Biochemist: The target is a phosphopantetheine-binding protein from Pseudomonadota: LTSNGKLDHKALPDPEVQNQDSYIAPRTELEKQLCDIWAQVLKLEKISITDNFFRIGGDSISAIKLVSKLNQELSIHIGIEDIFSSKNILALVQYLENKALSNEGLHCEKWNFEC

The starting binder is a nanobody, numbered sequentially rather than by an antibody scheme: QVQLQESGGGLVQAGGSLRLSCAASGSISNFALLGWYRQAPGKEREFVAAILFNVEERYADSVKGRFTISRDNAKNTVYLQMNSLKPEDTAVYYCAVRNYNPSNTSYWGQGTQVTVSS

Here is the predicted structure of the unmutated complex.
């Protein structure tokens, strides 16, 4: 009795908890790319843009790998501190885009036109 | 260090089209921003369009649906296709590329004039 059928439906609820209670899919191409890179580094099938890197299996070693891949694929120069600060893809993308579009440096290039 | 040279500007009737080109002296795949800006007489330079991080296109609201940015990495060239041109698009158009770090250094072309007559 117990050795056979007992464990069958042993209240195995639907185990499809894929960090999906609040899953938010990537909405932009940059978000998609970052999700893909994070998934590669963490060996997961999909990543919510709100997942916390360290809650879903990231650690200091994998953060170093992540930084290396991000810098290479996006042609940027971030450090591991940027991963610690941002914690998720949504915040990291906002940080990257804001920095890339900032007006810092634009005014100094006017001198090249006048000189 | 990269040098940029714009071409393709000129005089065009309202409703017409132009394609601007920006030839770079080296690879454009290493920049966080490939973009177009414009400056009309007496106005501040304004953003027009950019490709960010090789994948994300951004456009000023005033040109959405009419302008398309693109690039050809093999030719180290960035393009701006401008359709449905209006007199208010008249400006000097500047190509820019920008590093992300260490200082977000920007490199600019000398500009090309676009004049849209009514």
């Amino acid at each position: 009795l117990t050795s056979n059928g007992k464990l069958d439906h042993k209240a195995l609820p639907d185990p499809e908890v894929q960090n999906q209670d609040s899953y938010i899919a990537p909405r932009t191409e940059l978000e998609k790319q970052l999700c893909d890179i994070w998934a590669q580094v963490l060996k997961l099938e999909k990543i919510s843009i709100t997942d916390n890197f360290f809650r879903i299996g990231g650690d200091s070693i994998s953060a170093i790998k992540l930084v290396s891949k991000l810098n290479q694929e996006l042609s940027i120069h971030i450090g591991i501190e940027d991963i610690f600060s941002s914690k998720n893809i949504l915040a990291l993308v906002q940080y990257l885009e804001n920095k890339a579009l900032s007006n810092e440096g634009l005014h100094c290039e006017k001198w090249n036109f006048e000189c | 260090q990269v040098q940029l040279q714009e071409s393709g500007g000129g005089l065009v009737q309202a409703g017409g089209s132009l394609r601007l080109s920006c030839a770079a002296s080296g690879s454009i795949s290493n920049f966080a921003l490939l973009g177009w800006y414009r400056q009309a007489p007496g106005k501040e330079r304004e953003f027009v369009a950019a490709i960010l991080f090789n994948v994300e296109e951004r456009y000023a609201d005033s040109v959405k649906g009419r302008f398309t940015i693109s690039r050809d990495n093999a030719k180290n060239t960035v393009y701006l296709q401008m359709n449905s041109l209006k007199p208010e698009d008249t400006a000097v158009y500047y190509c820019a590329v920008r590093n992300y770090n260490p200082s977000n250094t920007s490199y600019w072309g000398q500009g090309t004039q676009v004049t849209v007559s009514s």

Structural biologist: The structures and binding changes all come from computational predictions, not measurements.

Biochemist: How do the binder substitutions N54D and E56K, in CDR2, affect the bound state?

Structural biologist: It is predicted to be greatly destabilised, so the starting design remains the parent, our best so far. Binder Asn54 grazes target Ser75, while binder Glu56 hydrogen-bonds to the target backbone at Glu29 and Leu30. Lysine may be unable to replace those bonds, but the variant has no reliable pose to show this.

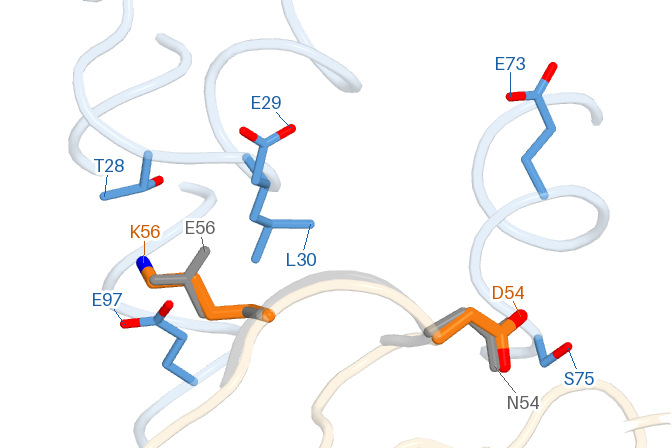
N54D and E56K overlaid on the parent's pose, with old side chains gray, new ones orange and target residues, including Glu29, Leu30 and Ser75, blue. Here and below, any dashes link polar atoms that lie close in one sampled model; a bond that most other predictions lack is treated as absent in the text.

Biochemist: Suppose I claim that Y100W, in CDR3, makes a better binder. Do you agree?

Structural biologist: I agree: it is predicted to bind better and becomes the parent. Tryptophan keeps tyrosine's contacts with target Ile76, Ile78, Leu96 and Lys99, adds His77 and Tyr95, and hydrogen-bonds to the His77 backbone. The larger ring probably fills this mostly hydrophobic patch more completely.

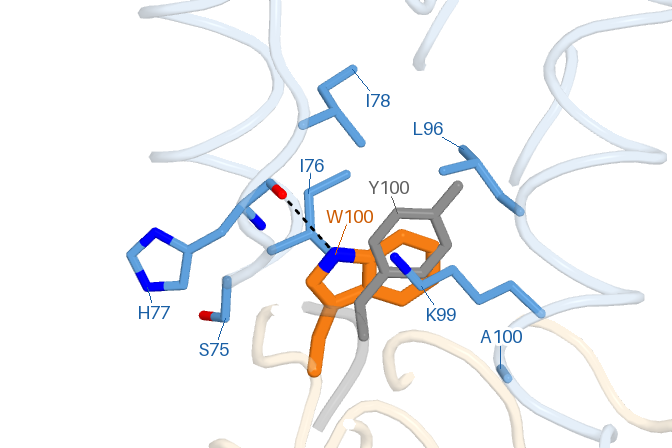
Y100W beside target Ile76, His77, Ile78 and Leu96.

Biochemist: Does F53Y with S106I enhance binding?

Structural biologist: No, predicted binding falls, and both are dropped. In CDR2, Tyr53 hydrogen-bonds to the backbone of target Leu96 but loses phenylalanine's contact with target Glu97. In CDR3, Ile106 newly meets target Gly105. Burying a hydroxyl may cost more than the bond repays, though neither substitution is isolated.

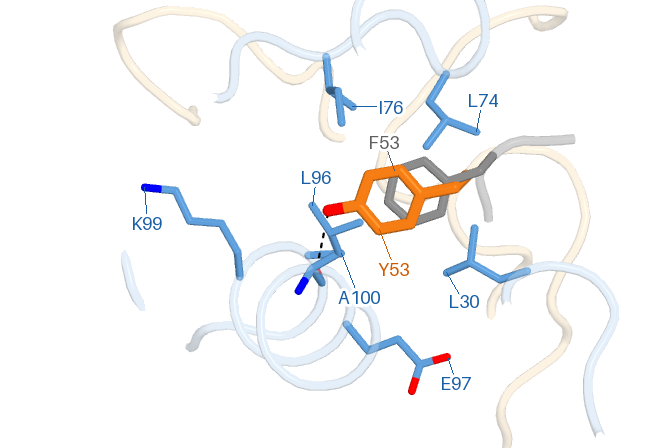
F53Y among target Leu30, Ile76, Leu96 and Glu97.

Biochemist: Is L52N with W100I likely to harm binding?

Structural biologist: Yes, severe harm is predicted, so the parent stays. Binder Leu52 normally rests against target Glu97 and Leu101, and binder Trp100 covers the patch around target Ile76. The variant cannot be placed confidently, but both substitutions plausibly remove useful nonpolar surface.

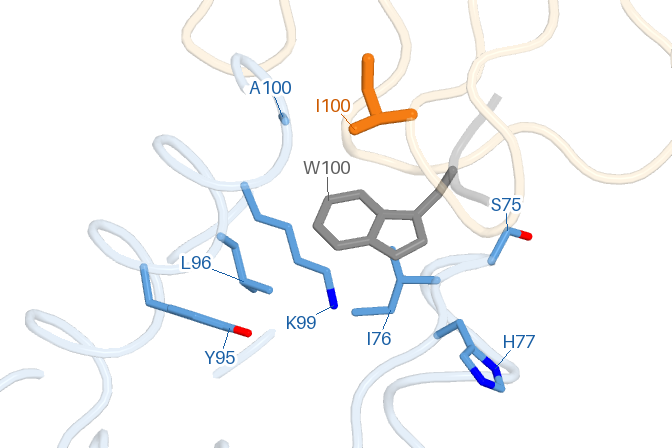
W100I near target Ile76, His77 and Tyr95.

Biochemist: What do E56I and S106T do to the bound state?

Structural biologist: They sharply destabilise it in the model, and neither is kept. No dependable pose emerges. Binder Ser106 has no steady partner in the parent, so I suspect position 56, where isoleucine cannot reproduce glutamate's hydrogen bond to the backbone of target Leu30.

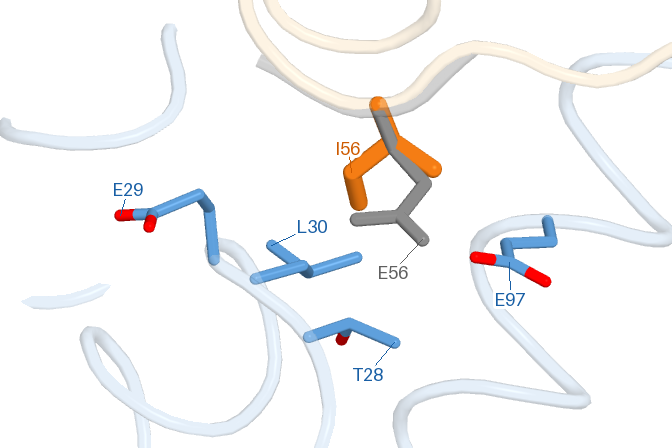
E56I overlaid on the parent's pose near target Thr28, Glu29 and Leu30.

Biochemist: Would you agree that L52V improves on the parent?

Structural biologist: I disagree; it is predicted to bind far worse and is discarded. Valine loses leucine's contact with target Glu97 and only brushes Leu101, and the binder shifts. Hydrophobicity alone seems insufficient here: the shorter, beta-branched side chain probably lacks the reach.

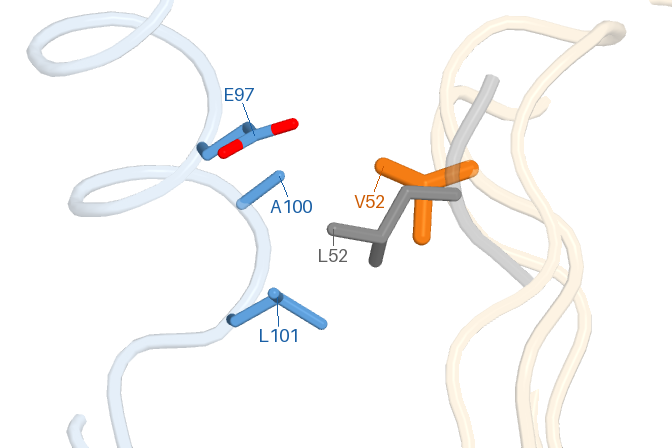
L52V beside target Glu97, Ala100 and Leu101.

Biochemist: Does A50T with R98Y strengthen binding?

Structural biologist: No, predicted binding is about the same, so the parent stands. Binder position 50 loses a faint contact with target Leu101. In CDR3, Arg98's hydrogen bonds to the target backbone at Ala100 and Ser102 give way to tyrosine packing against target Ala100 and Leu106. Gains and losses may cancel.

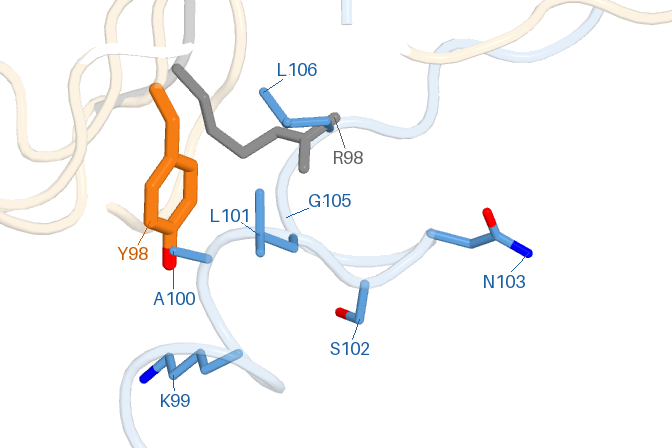
R98Y near target Ala100, Ser102 and Leu106.

Biochemist: Should we expect harm from F53L with T105D?

Structural biologist: Yes, a large loss is predicted, and both are rejected. Binder Phe53 touches target Leu30, Ile76, Leu96, Glu97 and Ala100, whereas leucine retains only Leu30 and Leu96. Binder position 105 has no steady contact either way, so an underfilled pocket is the likelier explanation.

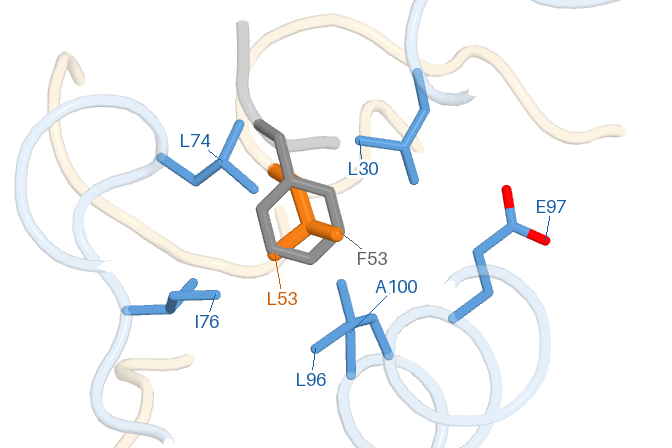
F53L among target Leu30, Ile76, Leu96 and Ala100.

Biochemist: How does the complex respond to L33K and A50D?

Structural biologist: It is predicted to be much less stable, so we keep the parent. In CDR1, Lys33 still meets target Leu101 as leucine does, while binder Asp50 loses alanine's light touch there. Putting charges beside that hydrophobic residue probably carries a desolvation cost.

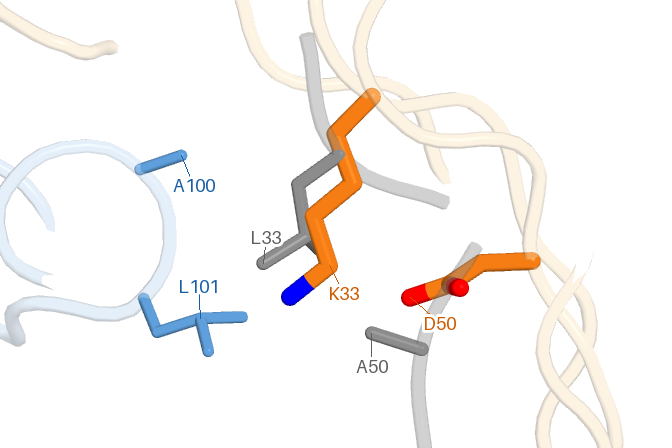
L33K and A50D beside target Ala100 and Leu101.

Biochemist: My claim for the next step is that N54K with E57K binds better. Agree or disagree?

Structural biologist: Agree, predicted binding improves, and this becomes the parent. Binder Asn54 has no steady contact beforehand, but the longer lysine hydrogen-bonds to target Ser75 and the backbone of target Glu73. Binder position 57 has no steady partner either way, yet its charge reversal could suit this rather acidic site, so the credit stays with the pair.

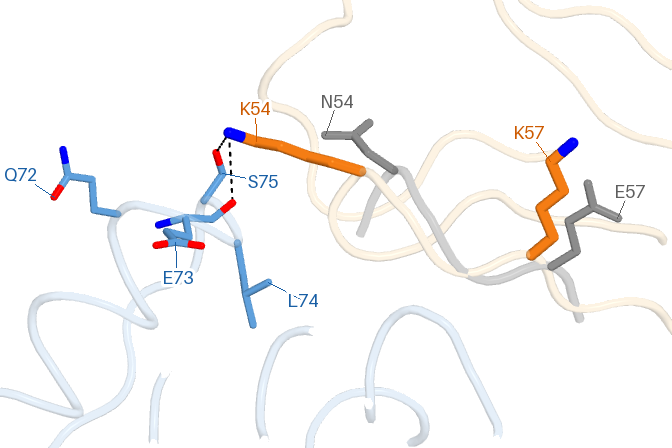
N54K and E57K with target Glu73, Leu74 and Ser75.

Biochemist: Do F53Q and R58H enhance binding?

Structural biologist: No, they greatly reduce predicted binding and are dropped. The variant has no trustworthy pose. Glutamine presumably suits the hydrophobic pocket poorly, and histidine is unlikely to preserve the salt bridge from binder Arg58 to target Glu97.

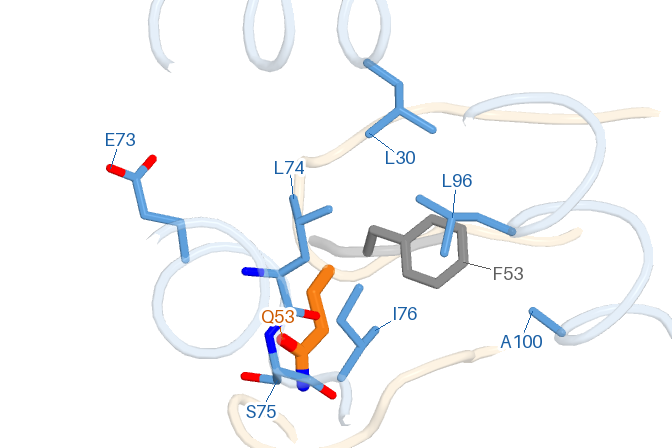
F53Q overlaid on the parent's pose among target Leu30, Leu74, Ile76 and Leu96.

Biochemist: Is L52F with F53V likely to be damaging?

Structural biologist: Yes, very damaging by prediction, so the parent stays. Binder Phe52 takes over contacts with target Leu30, Leu96 and Ala100 but leaves Leu101, and binder Val53 keeps only target Leu30 and Leu74. Moving the ring along CDR2 apparently cannot rebuild the original fit.

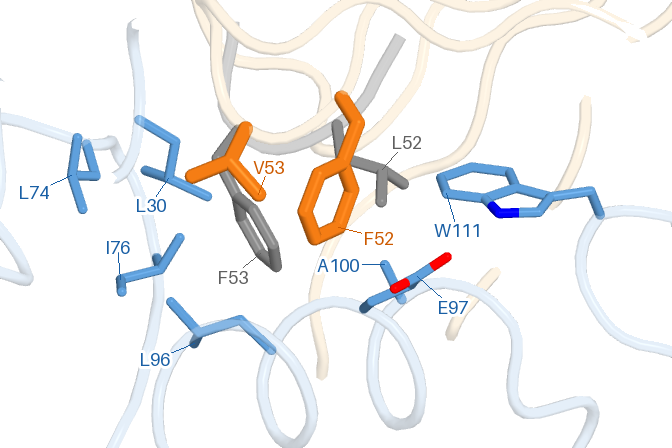
L52F and F53V among target Leu30, Leu74, Leu96 and Ala100.

Biochemist: How would you characterise the impact of N30S, in CDR1?

Structural biologist: The modelled stability is essentially unaltered, and the parent is retained. Binder Asn30 hydrogen-bonds to target Ser75, and serine does so through its own backbone, suggesting the amide is dispensable.

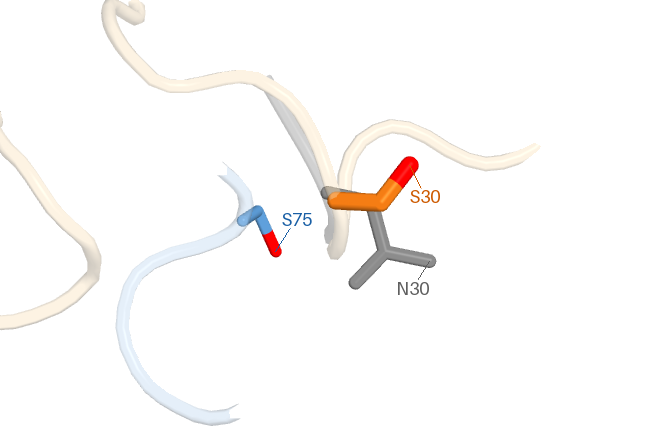
N30S beside target Ser75.

Biochemist: Is it fair to call N101S a better binder?

Structural biologist: No, it is predicted to be about equal and is not adopted. In CDR3, Asn101 lies against target His77 and hydrogen-bonds to its backbone, while serine merely skims target Lys99. Those asparagine contacts seem to contribute little overall.

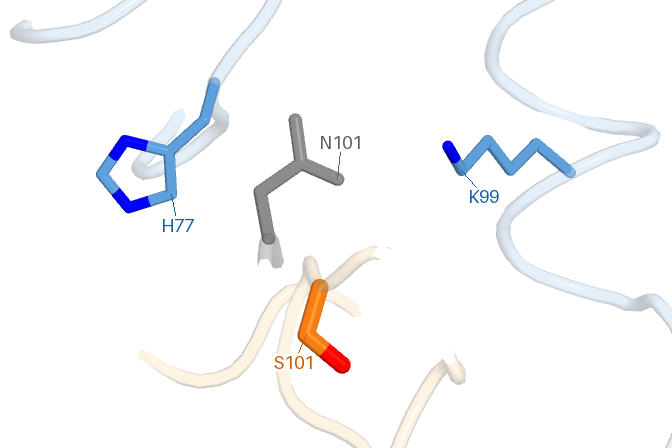
N101S near target His77 and Lys99.

Biochemist: Does E56L with S106T improve binding?

Structural biologist: No, computed binding drops steeply, and neither carries forward. Binder Leu56 touches target Leu30 and Glu97 but lacks glutamate's hydrogen bonds to the target backbone. Binder position 106 loses only a glancing contact with target Gly105, so the missing bonds look more important.

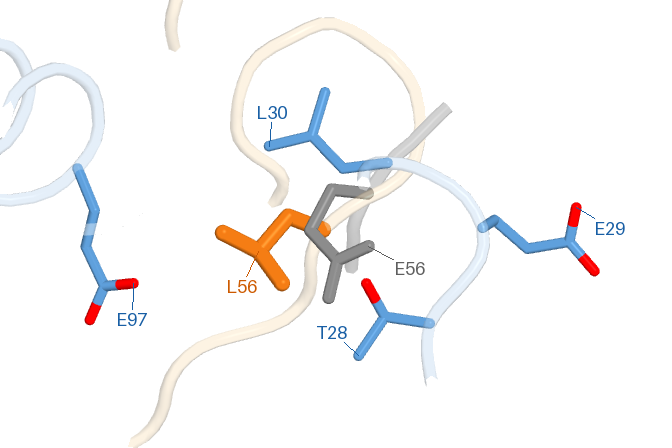
E56L near target Glu29, Leu30 and Glu97.

Biochemist: Is N30S together with N99Y likely to hurt?

Structural biologist: No, a benefit is predicted, and the pair joins the parent. Binder Ser30 now only grazes target Ser75, and position 99 in CDR3 has no steady contact before or after, so direct contacts don't explain it. Since N30S alone is neutral, Tyr99 may help by reshaping its loop: binder Asn101 and Asn104 gain hydrogen bonds to target Lys99, and binder Thr105 reaches target Glu114.

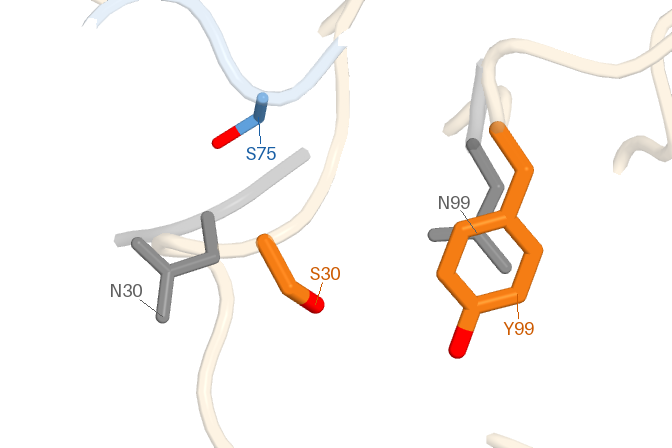
N30S and N99Y, shown with target Ser75.

Biochemist: What effect do R98Q and T105N have on the bound state?

Structural biologist: The prediction is strong destabilisation, so both are discarded. Binder Gln98 touches target Leu106 but loses arginine's bonds to the target backbone, and binder Asn105 lets go of target Glu114. Neighbouring hydrogen bonds to target Lys99 and Asn112 also disappear, suggesting a wider loosening around CDR3.

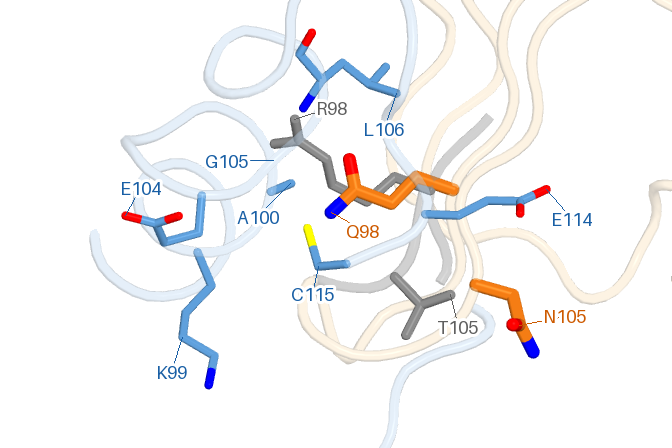
R98Q and T105N near target Ala100, Leu106 and Glu114.

Biochemist: Say I claim that V55A with S106N beats the parent. Do you agree?

Structural biologist: I disagree; predicted binding is far worse, and the parent stands. Binder Ala55 loses valine's contacts with target Glu29 and Leu30, while binder position 106 remains marginal, near target Phe113. The pose moves, and binder Phe53 loses target Leu74 and Ala100. Valine may brace CDR2, though this step doesn't isolate it.

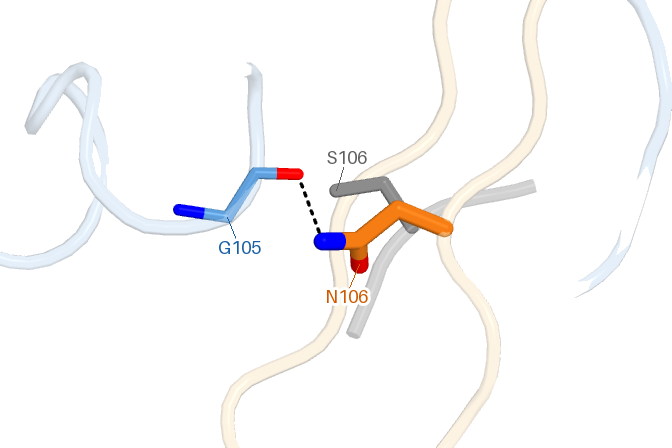
S106N near target Gly105.

Biochemist: Does E56M alone enhance binding?

Structural biologist: No, it reduces predicted binding and is not kept. Methionine rests against target Leu30 and Glu97 and removes a negative charge near the latter, but gives up the bonds to the target backbone at Glu29 and Leu30. Those residues begin a helix, where free backbone NH groups welcome a carboxylate, which probably outweighs the repulsion.

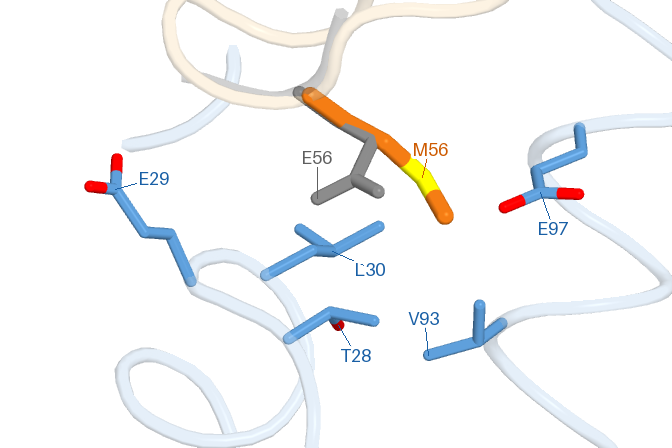
E56M near target Glu29, Leu30 and Glu97.

Biochemist: Which design comes out best overall?

Structural biologist: The one carrying N30S, N54K, E57K, N99Y and Y100W, which has a confidently modelled interface and is predicted to bind far better than the start: QVQLQESGGGLVQAGGSLRLSCAASGSISSFALLGWYRQAPGKEREFVAAILFKVEKRYADSVKGRFTISRDNAKNTVYLQMNSLKPEDTAVYYCAVRYWNPSNTSYWGQGTQVTVSS

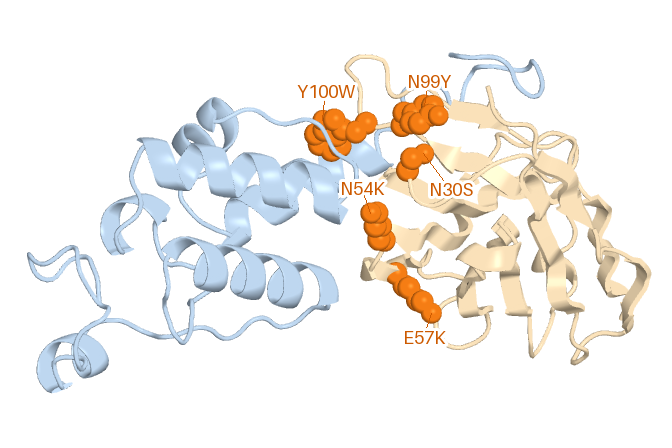
The final complex, with the target pale blue, the binder pale orange and side chains that differ from the start as orange spheres.

Biochemist: So what does this target want from a binder?

Structural biologist: The predictions favor large aromatics on its hydrophobic surface: binder Phe53 among target Leu30, Leu74, Ile76 and Leu96, and binder Trp100 against target Ile76, His77, Ile78 and Tyr95. Binder Leu52 supplies the reach to target Leu101, and binder Val55 probably supports the loop.

Around that core, they favor binder Glu56 bonding to the target backbone at Glu29 and Leu30, and retain binder Arg58 opposite target Glu97. The binder's lysines at 54 and 57 help as a pair, Tyr99 seems to help indirectly, and position 98 appears to accept either arginine's hydrogen bonds or tyrosine's packing. Positions 30 and 101 tolerate serine.

They argue against shortening binder Leu52 or replacing Glu56 with a hydrophobic residue. Less certainly, because those substitutions come in pairs, they also discourage smaller or more polar side chains at binder position 53, a smaller one at 100, and charges beside target Leu101.